The target was a Knr4/Smi1-like domain-containing protein from Bacteroidales, possibly a single domain of it. Its site combined a helical face with neighbouring loops and strands, mixing acidic and hydrophobic side chains.

Target sequence: MIEALKNIGFIVTERLERKDLSSDLQNRYSELPADYQEFLQRFQTITNESDNVWFNSIEDFNGESDSGFRWNEFELMGLEALADDKESCDMIRLFWDSHIPILMSVKDGYQYLCIDLSPENYGKIYYGVEPEFEDSAEFVCDSFNHLLEMLSSNEKNDILTNFK

Starting 64-residue minibinder: MEKTIIVILYDPKTGKIAKVKVEYYGEDPRERHKFTFNPDGLDDERSEKIFKILVVRLKRIGVL

This is the structural model for those sequences.
């Protein structure tokens, strides 16, 4: 796993001590897939060389990192922009309550990959891009581990090109 | 300190336009990116929501 990430071009820092997500994060995202939980405990930071593509870390989720781009920045931008539209804000919150953003890119516009935690789609990976973040979410693959395999693949994928 | 900018936008009730394209070479690489947005083919309601989001984004990176 570490070698595969490094071979893609990621700069990887391993986590030395276990760290818990904050209570707020655990309450909002109460049953993360086991493969993703293991990933969060194994690695502290993973970024590409340009630092414009990164996996959200436990520190990012907990608000304990120096990144100016928050783990929920896409949600916050939508809520700010549509603050006068209660229905839109409710839909934005509803989407992000069941989709945890895991891999971020600002390489060519703001983009995310997330894990769907809804019972119907549990563990599936979805892609979104500005300006229609949650409205255009597109299925990518069935699990976090499968995503890692796809990122390590030599086969071209138009979506994943911007996440390495 | 390096920039590109552009922006444009417009809209007044969907006379549309847009463009955008930012590019920073500054301190925070996570604030850097470039894109062009073409609102053609979007209905007016959807287009208006997107313009609102673009304004917020441009404000967050200090362009507006």
């Amino acid at each position: 796993m570490i070698e595969a990430l490094k071979n893609i071009g990621f700069i990887v820092t391993e986590r030395l001590e276990r760290k818990d997500l904050s209570s707020d994060l655990q309450n909002r995202y109460s049953e993360l897939p086991a493969d993703y939980q293991e990933f969060l405990q194994r690695f502290q930071t993973i970024t590409n060389e340009s630092d414009n593509v990164w996996f959200n870390s436990i520190e990012d989720f907990n608000g304990e990192s120096d990144s100016g781009f928050r783990w929920n920045e896409f949600e916050l931008m939508g809520l700010e922009a549509l603050a006068d539209d209660k229905e839109s804000c409710d839909m934005i919150r509803l989407f992000w309550d069941s989709h945890i953003p895991i891999l971020m890119s600002v390489k060519d516009g703001y983009q995310y990959l997330c894990i769907d935690l809804s019972p119907e789609n549990y563990g599936k990976i979805y892609y979104g891009v500005e300006p229609e973040f949650e409205d255009s979410a597109e299925f990518v693959c069935d699990s976090f581990n499968h995503l890692l395999e796809m990122l390590s693949s030599n086969e071209k994928n138009d979506i994943l090109t911007n996440f390495k | 300190m390096e920039k590109t900018i552009i922006v444009i936008l417009y809209d007044p009730k969907t006379g549309k336009i847009a463009k955008v394209k930012v590019e920073y070479y500054g301190e925070d690489p996570r604030e850097r990116h470039k894109f062009t947005f073409n609102p053609d083919g979007l209905d007016d309601e959807r287009s208006e929501k997107i313009f609102k989001i673009l304004v917020v984004r441009l404000k967050r990176i200090g362009v507006l």

All structures and outcomes here were computed predictions, untested by experiment. Mutations always refer to the binder.

## Mutant 1: E31H, F37Y

Binder loop residue Glu31 grazed target Tyr110, and Phe37, in the third strand, lay against target Pro131. Together, E31H and F37Y weakened predicted affinity, so the starting design remained the current lead. His31 met target Gly68 and Tyr37 kept the proline contact, leaving the decline unexplained.

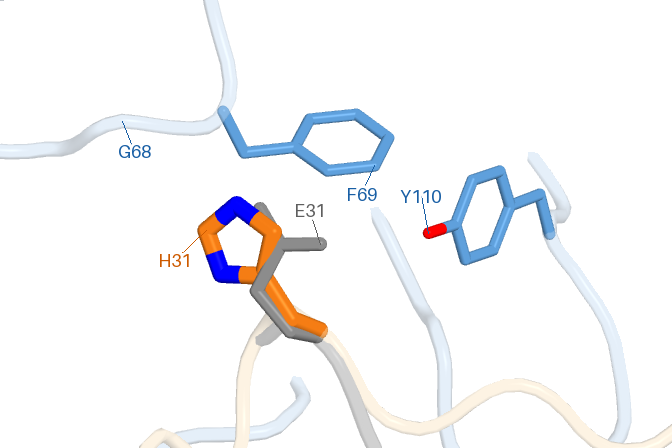
E31H, with the old side chain gray, the new one orange, and target Gly68, Phe69 and Tyr110 blue. These views use one predicted model apiece and draw its polar contacts as dashes; only those that persist from model to model count as bonds in the text.

## Mutant 2: F37Y, I53R

F37Y recurred alongside I53R, where the binder's helical Ile53 had touched target Ala81. The pair made a tighter predicted partner and became the current lead. Arg53 kept that contact, hydrogen-bonded to the backbone of target Pro131 and formed a salt bridge with Glu134. Tyr37 had no lasting contact, so matching the acidic loop with a positive charge was the likelier cause, though it was not tested alone.

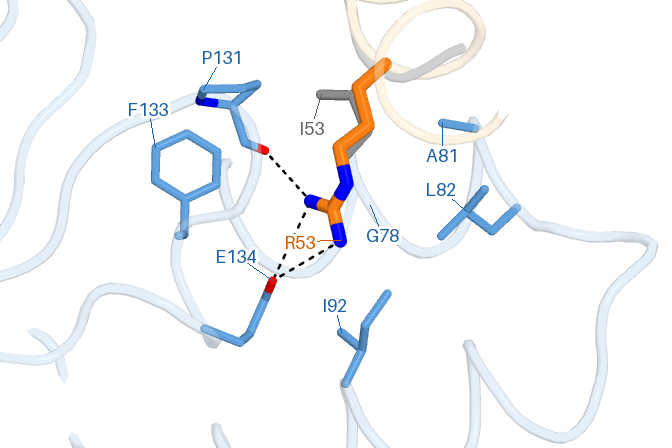
I53R among target Ala81, Pro131 and Glu134.

## Mutant 3: K21E, I50L

Binder Lys21, in the second strand, had no stable partner, while helical Ile50 touched target Pro131 and Glu132. The mutant was predicted to outbind the current lead and replaced it. Glu21 stayed unengaged and Leu50 touched only Pro131, but binder Lys34 gained a salt bridge to target Asp108, suggesting an indirect benefit.

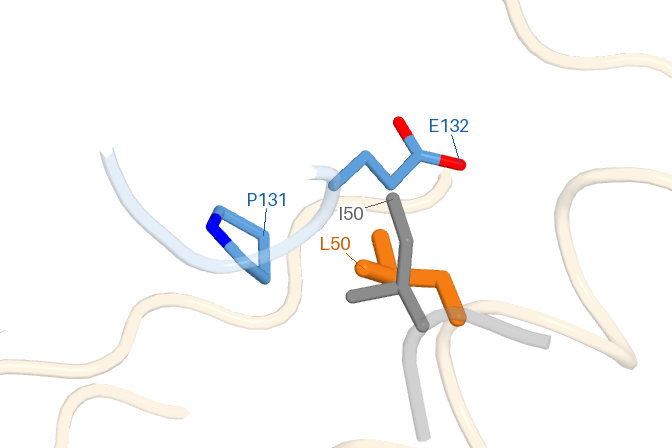
I50L beside target Pro131 and Glu132.

## Mutant 4: R30V, R53Y

Binder loop residue Arg30 paired with target Asp51 and rested on target Trp54, while Arg53 bridged to target Glu134. With R30V and R53Y, modelled binding fell sharply, and both were dropped. Val30 only brushed target Ser50, and Tyr53 lay against target Gly78, Ala81, Leu82 and Pro131. Added packing apparently could not replace the charge pairs.

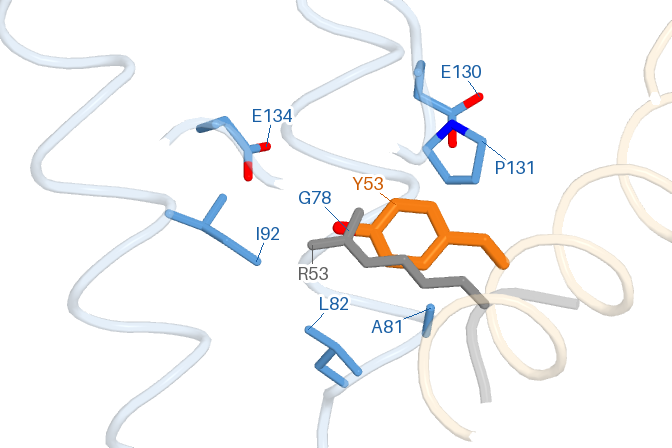
R53Y among target Gly78, Ala81, Leu82, Pro131 and Glu134.

## Mutant 5: P29S, R46N

Binder loop residue Pro29 touched target Asp51, and helical Arg46 paired with target Glu132. The mutations left predicted affinity about the same and were not kept. Ser29 hydrogen-bonded to target Asp51, while Asn46 disengaged. Either both changes mattered little or they cancelled.

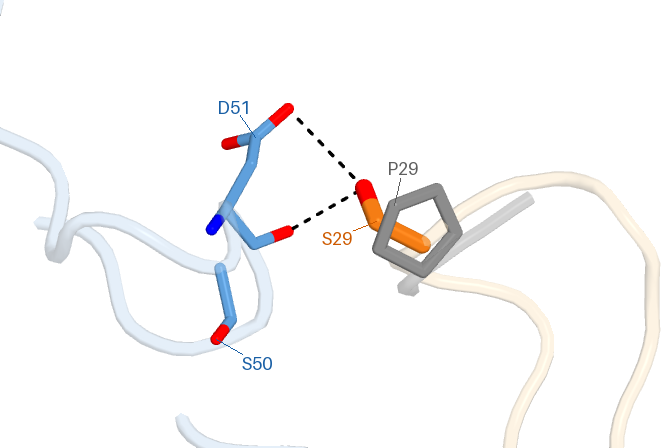
P29S beside target Ser50 and Asp51.

## Mutant 6: T36G, R46Q

Binder Thr36, in the third strand, skimmed target Pro131, and Arg46 held its bridge to target Glu132. The mutant was a looser predicted partner and was set aside. Both new residues made only faint contacts, and binder Lys34 lost target Asp108. Since losing Arg46 had been tolerated in mutant 5, flexible glycine may have unsettled the strand.

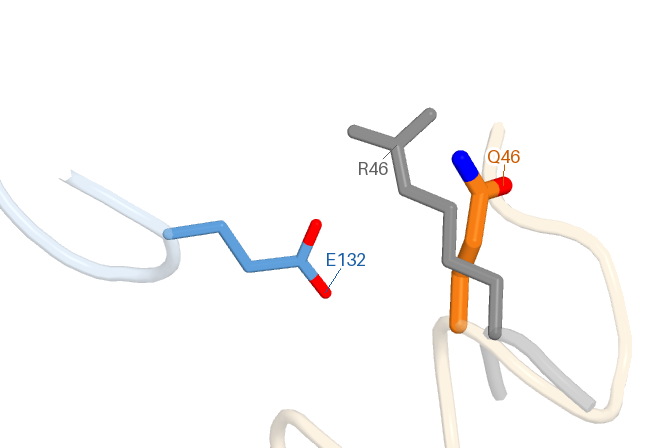
R46Q beside target Glu132.

## Mutant 7: R30I, R57F

Binder Arg30 engaged target Asp51 and Trp54, while helical Arg57 lay on target Met77 and Tyr110 and paired with Glu130. The mutant underperformed the current lead in predicted binding. Ile30 settled on target Ser50, and Phe57 kept the packing without the salt bridge. Hydrophobic replacements probably served these acidic partners poorly.

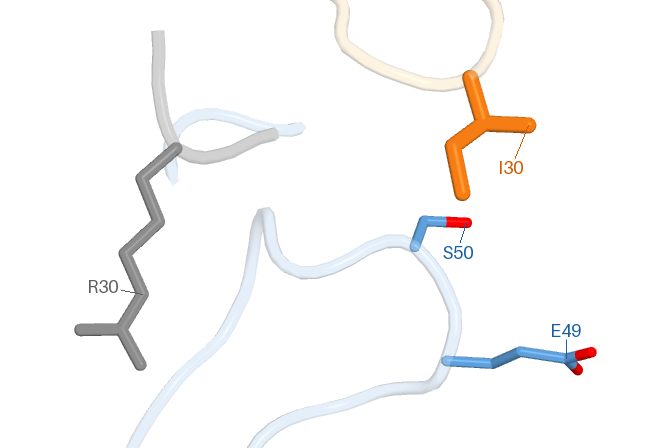
R30I near target Glu49 and Ser50, with the old binder overlaid on the new pose.

## Mutant 8: R30Q, R32K

Binder Arg30, the partner of target Asp51, changed along with strand residue Arg32, which grazed target Val106 and Tyr110. The binder was now expected to bind less readily, and the current lead stood. Gln30 had no stable contact, Lys32 brushed target Lys107, and binder Pro29 and His33 lost contacts. Arg30 may therefore have anchored its neighbours too.

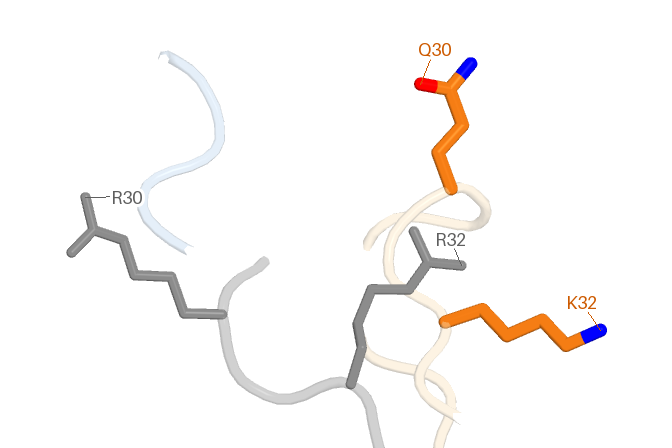
R30Q and R32K, with the old binder overlaid on the new pose and no target residue near enough to draw.

## Mutant 9: R32Q, H33W

Next to the lightly engaged Arg32, binder His33 touched and hydrogen-bonded to target Tyr110. R32Q with H33W improved predicted affinity, and both were carried forward. Gln32 settled against target Val106, while Trp33 lay on Tyr110 without the hydrogen bond. Better packing, from the broad indole ring or the glutamine, plausibly outweighed that loss.

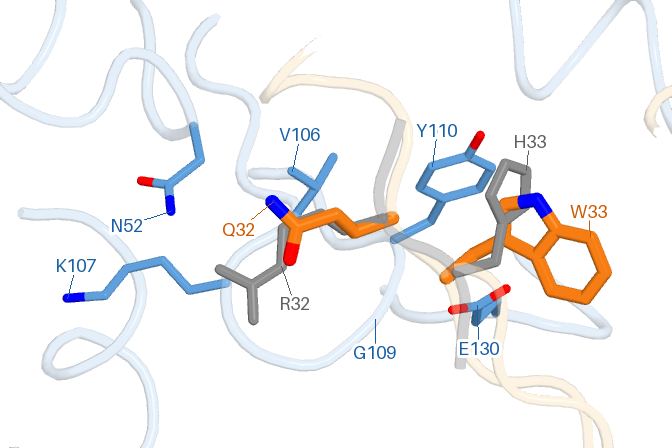
R32Q and H33W near target Val106, Tyr110 and Glu130.

## Mutant 10: W33H, R53Y

Binder Trp33 rested on target Tyr110, and Arg53 engaged target Ala81, Pro131, Glu132 and Glu134. The mutations gave a far looser predicted partner and were discarded. His33 regained its hydrogen bond, but Tyr53 touched only the target helix, at Gly78, Ala81 and Leu82. As in mutant 4, losing the Glu134 bridge was a likely cost, though the reversion could have contributed.

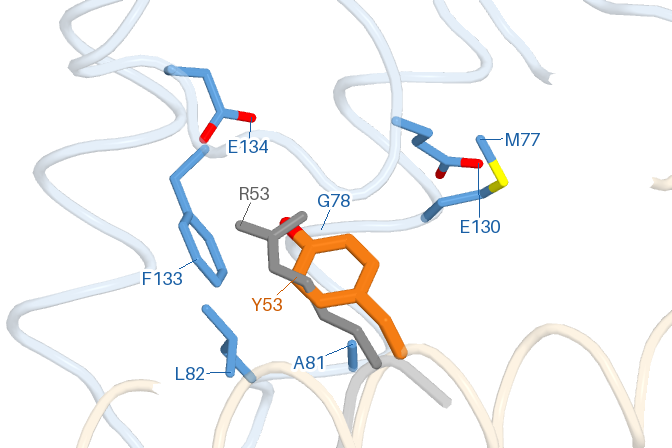
R53Y near target Gly78, Ala81, Leu82 and Glu134.

## Mutant 11: V56I, R57N

On the binder helix, Val56 touched target Glu80 and Ala81, and Arg57 spanned target Met77, Tyr110 and Glu130. The mutant fell far short of the current lead in predicted binding. Ile56 kept the same partners, whereas Asn57 managed only a hydrogen bond to Glu130. A short, neutral amide probably lacked both the reach and the charge of arginine.

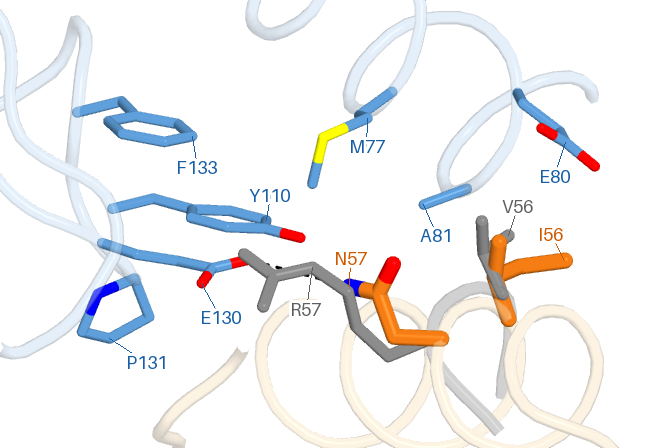
V56I and R57N near target Met77, Glu80, Ala81, Tyr110 and Glu130.

## Mutant 12: Q32I, F35Y

In the binder's third strand, Gln32 contacted target Val106 and Phe35 contacted target Pro131. The mutated binder was predicted to bind less readily and was not kept. Ile32 scarcely reached Val106, while Tyr35 stayed on the proline. Poorer packing by the branched isoleucine was one possible cause, and the added hydroxyl another.

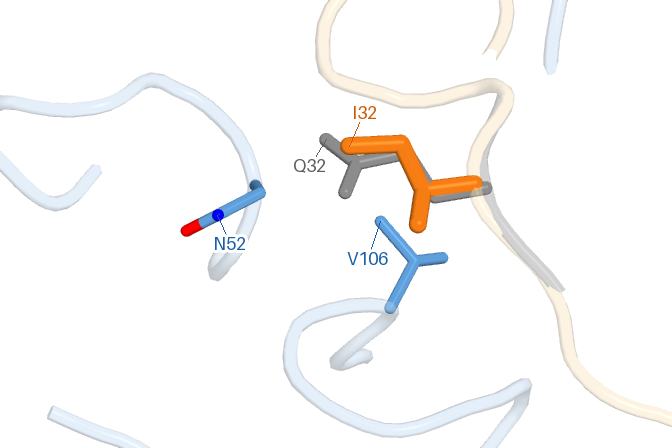
Q32I near target Asn52 and Val106.

## Mutant 13: R30K, R46K

Binder Arg30 paired with target Asp51, lay against target Trp54 and Phe69, and hydrogen-bonded to Ser67. Binder Arg46 now only grazed target Glu132. The lysines greatly weakened predicted affinity, leaving the current lead in place. Lys46 was unengaged, and Lys30 kept the salt bridge and tryptophan contact but lost Phe69 and Ser67. Charge alone seemed insufficient: arginine's flat guanidinium group offers packing and hydrogen bonding that lysine cannot reproduce.

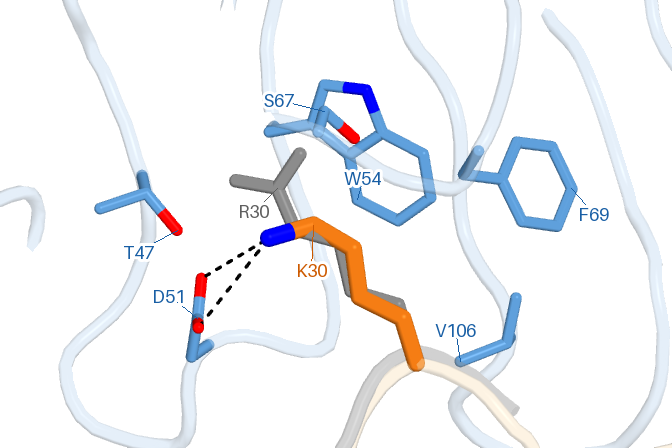
R30K among target Asp51, Trp54, Ser67 and Phe69.

## Mutant 14: E31V, V56K

Binder Glu31 hydrogen-bonded to target Tyr110, and Val56 sat on target Glu80 and Ala81. This mutant was modelled as a much looser partner and was dropped. Val31 bonded to Tyr110 through its backbone, Lys56 kept the valine's partners without forming a salt bridge, and binder Lys34 lost its backbone bond to target Glu130. An unpaired charge may have been costly, but the contacts did not clearly explain so large a fall.

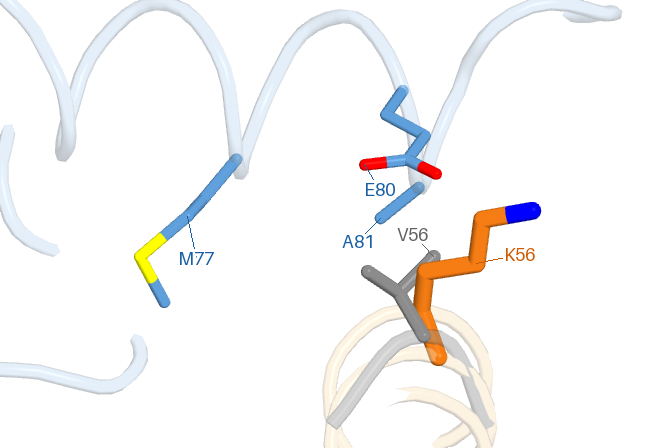
V56K beside target Met77, Glu80 and Ala81.

## Mutant 15: Q32R, R53I

Binder Gln32 touched target Val106, while Arg53 bonded to target Glu134 and the Pro131 backbone. In predicted binding, the mutant trailed the current lead by a wide margin. Arg32 merely skimmed Val106, and Ile53 lay against target Met77, Ala81 and Phe133. Binder Lys34 and Phe35 also lost contacts. Again, packing at position 53 seemed a poor substitute for arginine's polar bonds.

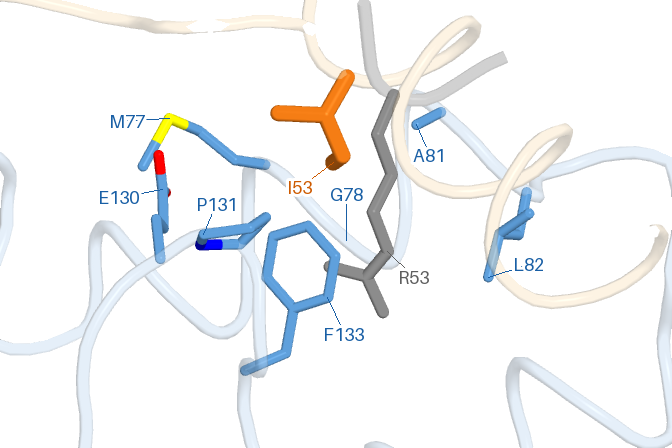
R53I among target Met77, Ala81, Pro131 and Phe133.

## Mutant 16: F35W, K49L

Binder Phe35 rested on target Pro131, and helical Lys49 lay along target Leu82 while hydrogen-bonding to Ser88. The mutant was expected to bind far less readily and was rejected. Trp35 added contact with target Glu130, but binder Lys34 lost its backbone bond there. Leu49 kept only Leu82. Crowding in the strand, loss of lysine's polar tip, or both could have been responsible.

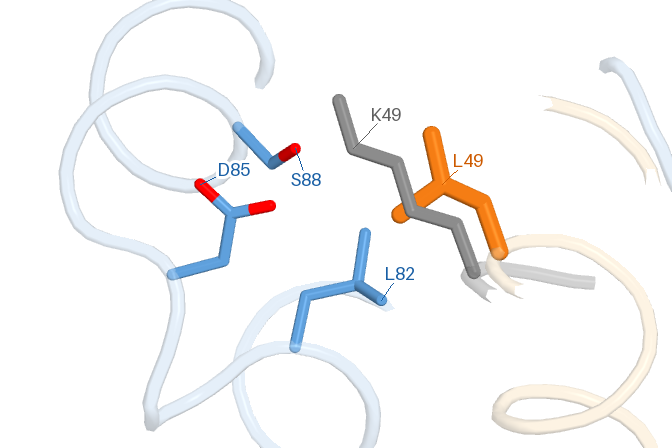
K49L near target Leu82, Asp85 and Ser88.

## Mutant 17: F35D, R57L

Binder Phe35 and Arg57 engaged adjacent target residues, Pro131 and Glu130 respectively. F35D with R57L sharply lowered predicted affinity, and neither was kept. Asp35 put a negative charge near Glu130, while Leu57 lost the salt bridge and hardly reached target Met77. Attraction had probably given way to repulsion.

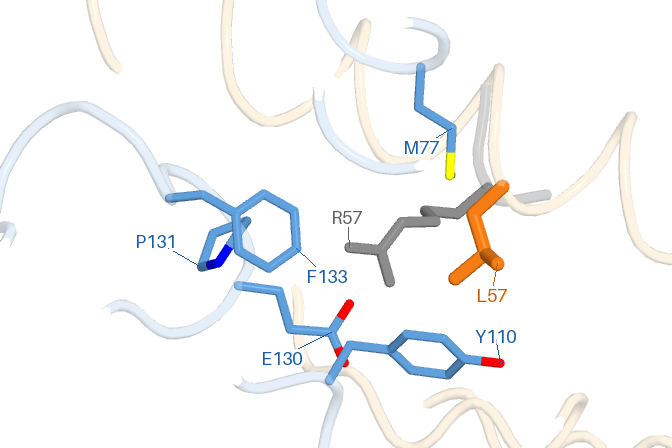
R57L near target Met77, Tyr110 and Glu130.

## The best design and what the target favored

The best design was mutant 9, carrying K21E, R32Q, H33W, F37Y, I50L and I53R. Its interface was confidently modelled, and its predicted binding was far better than that of the starting design.

Final sequence: MEKTIIVILYDPKTGKIAKVEVEYYGEDPREQWKFTYNPDGLDDERSEKLFKRLVVRLKRIGVL

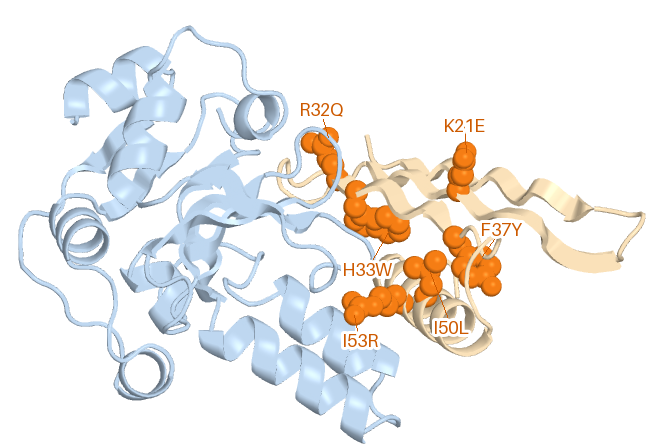
The final complex, with the target pale blue, the binder pale orange and side chains changed from the start as orange spheres.

The predictions favored arginine at binder positions 30, 53 and 57, each pairing with a target acid (Asp51, Glu134 and Glu130, respectively) while lying against nearby residues. Every mutant that replaced one of them fared worse, although mutations always came in pairs, so individual contributions remained inferences.

Around these anchors, the favored binder strand placed Gln32 on target Val106, aromatic Trp33 and Phe35 on target Tyr110 and Pro131, and Lys34 beside target Asp108. The binder helix supplied hydrophobic Leu50 and Val56, with Lys49, Lys52 and Arg60 reaching polar and acidic target groups. The predictions argued against neutral replacements for the anchoring arginines, lysine at position 30 and an acid at 35, and more tentatively against glycine at 36, leucine at 49 and lysine at 56.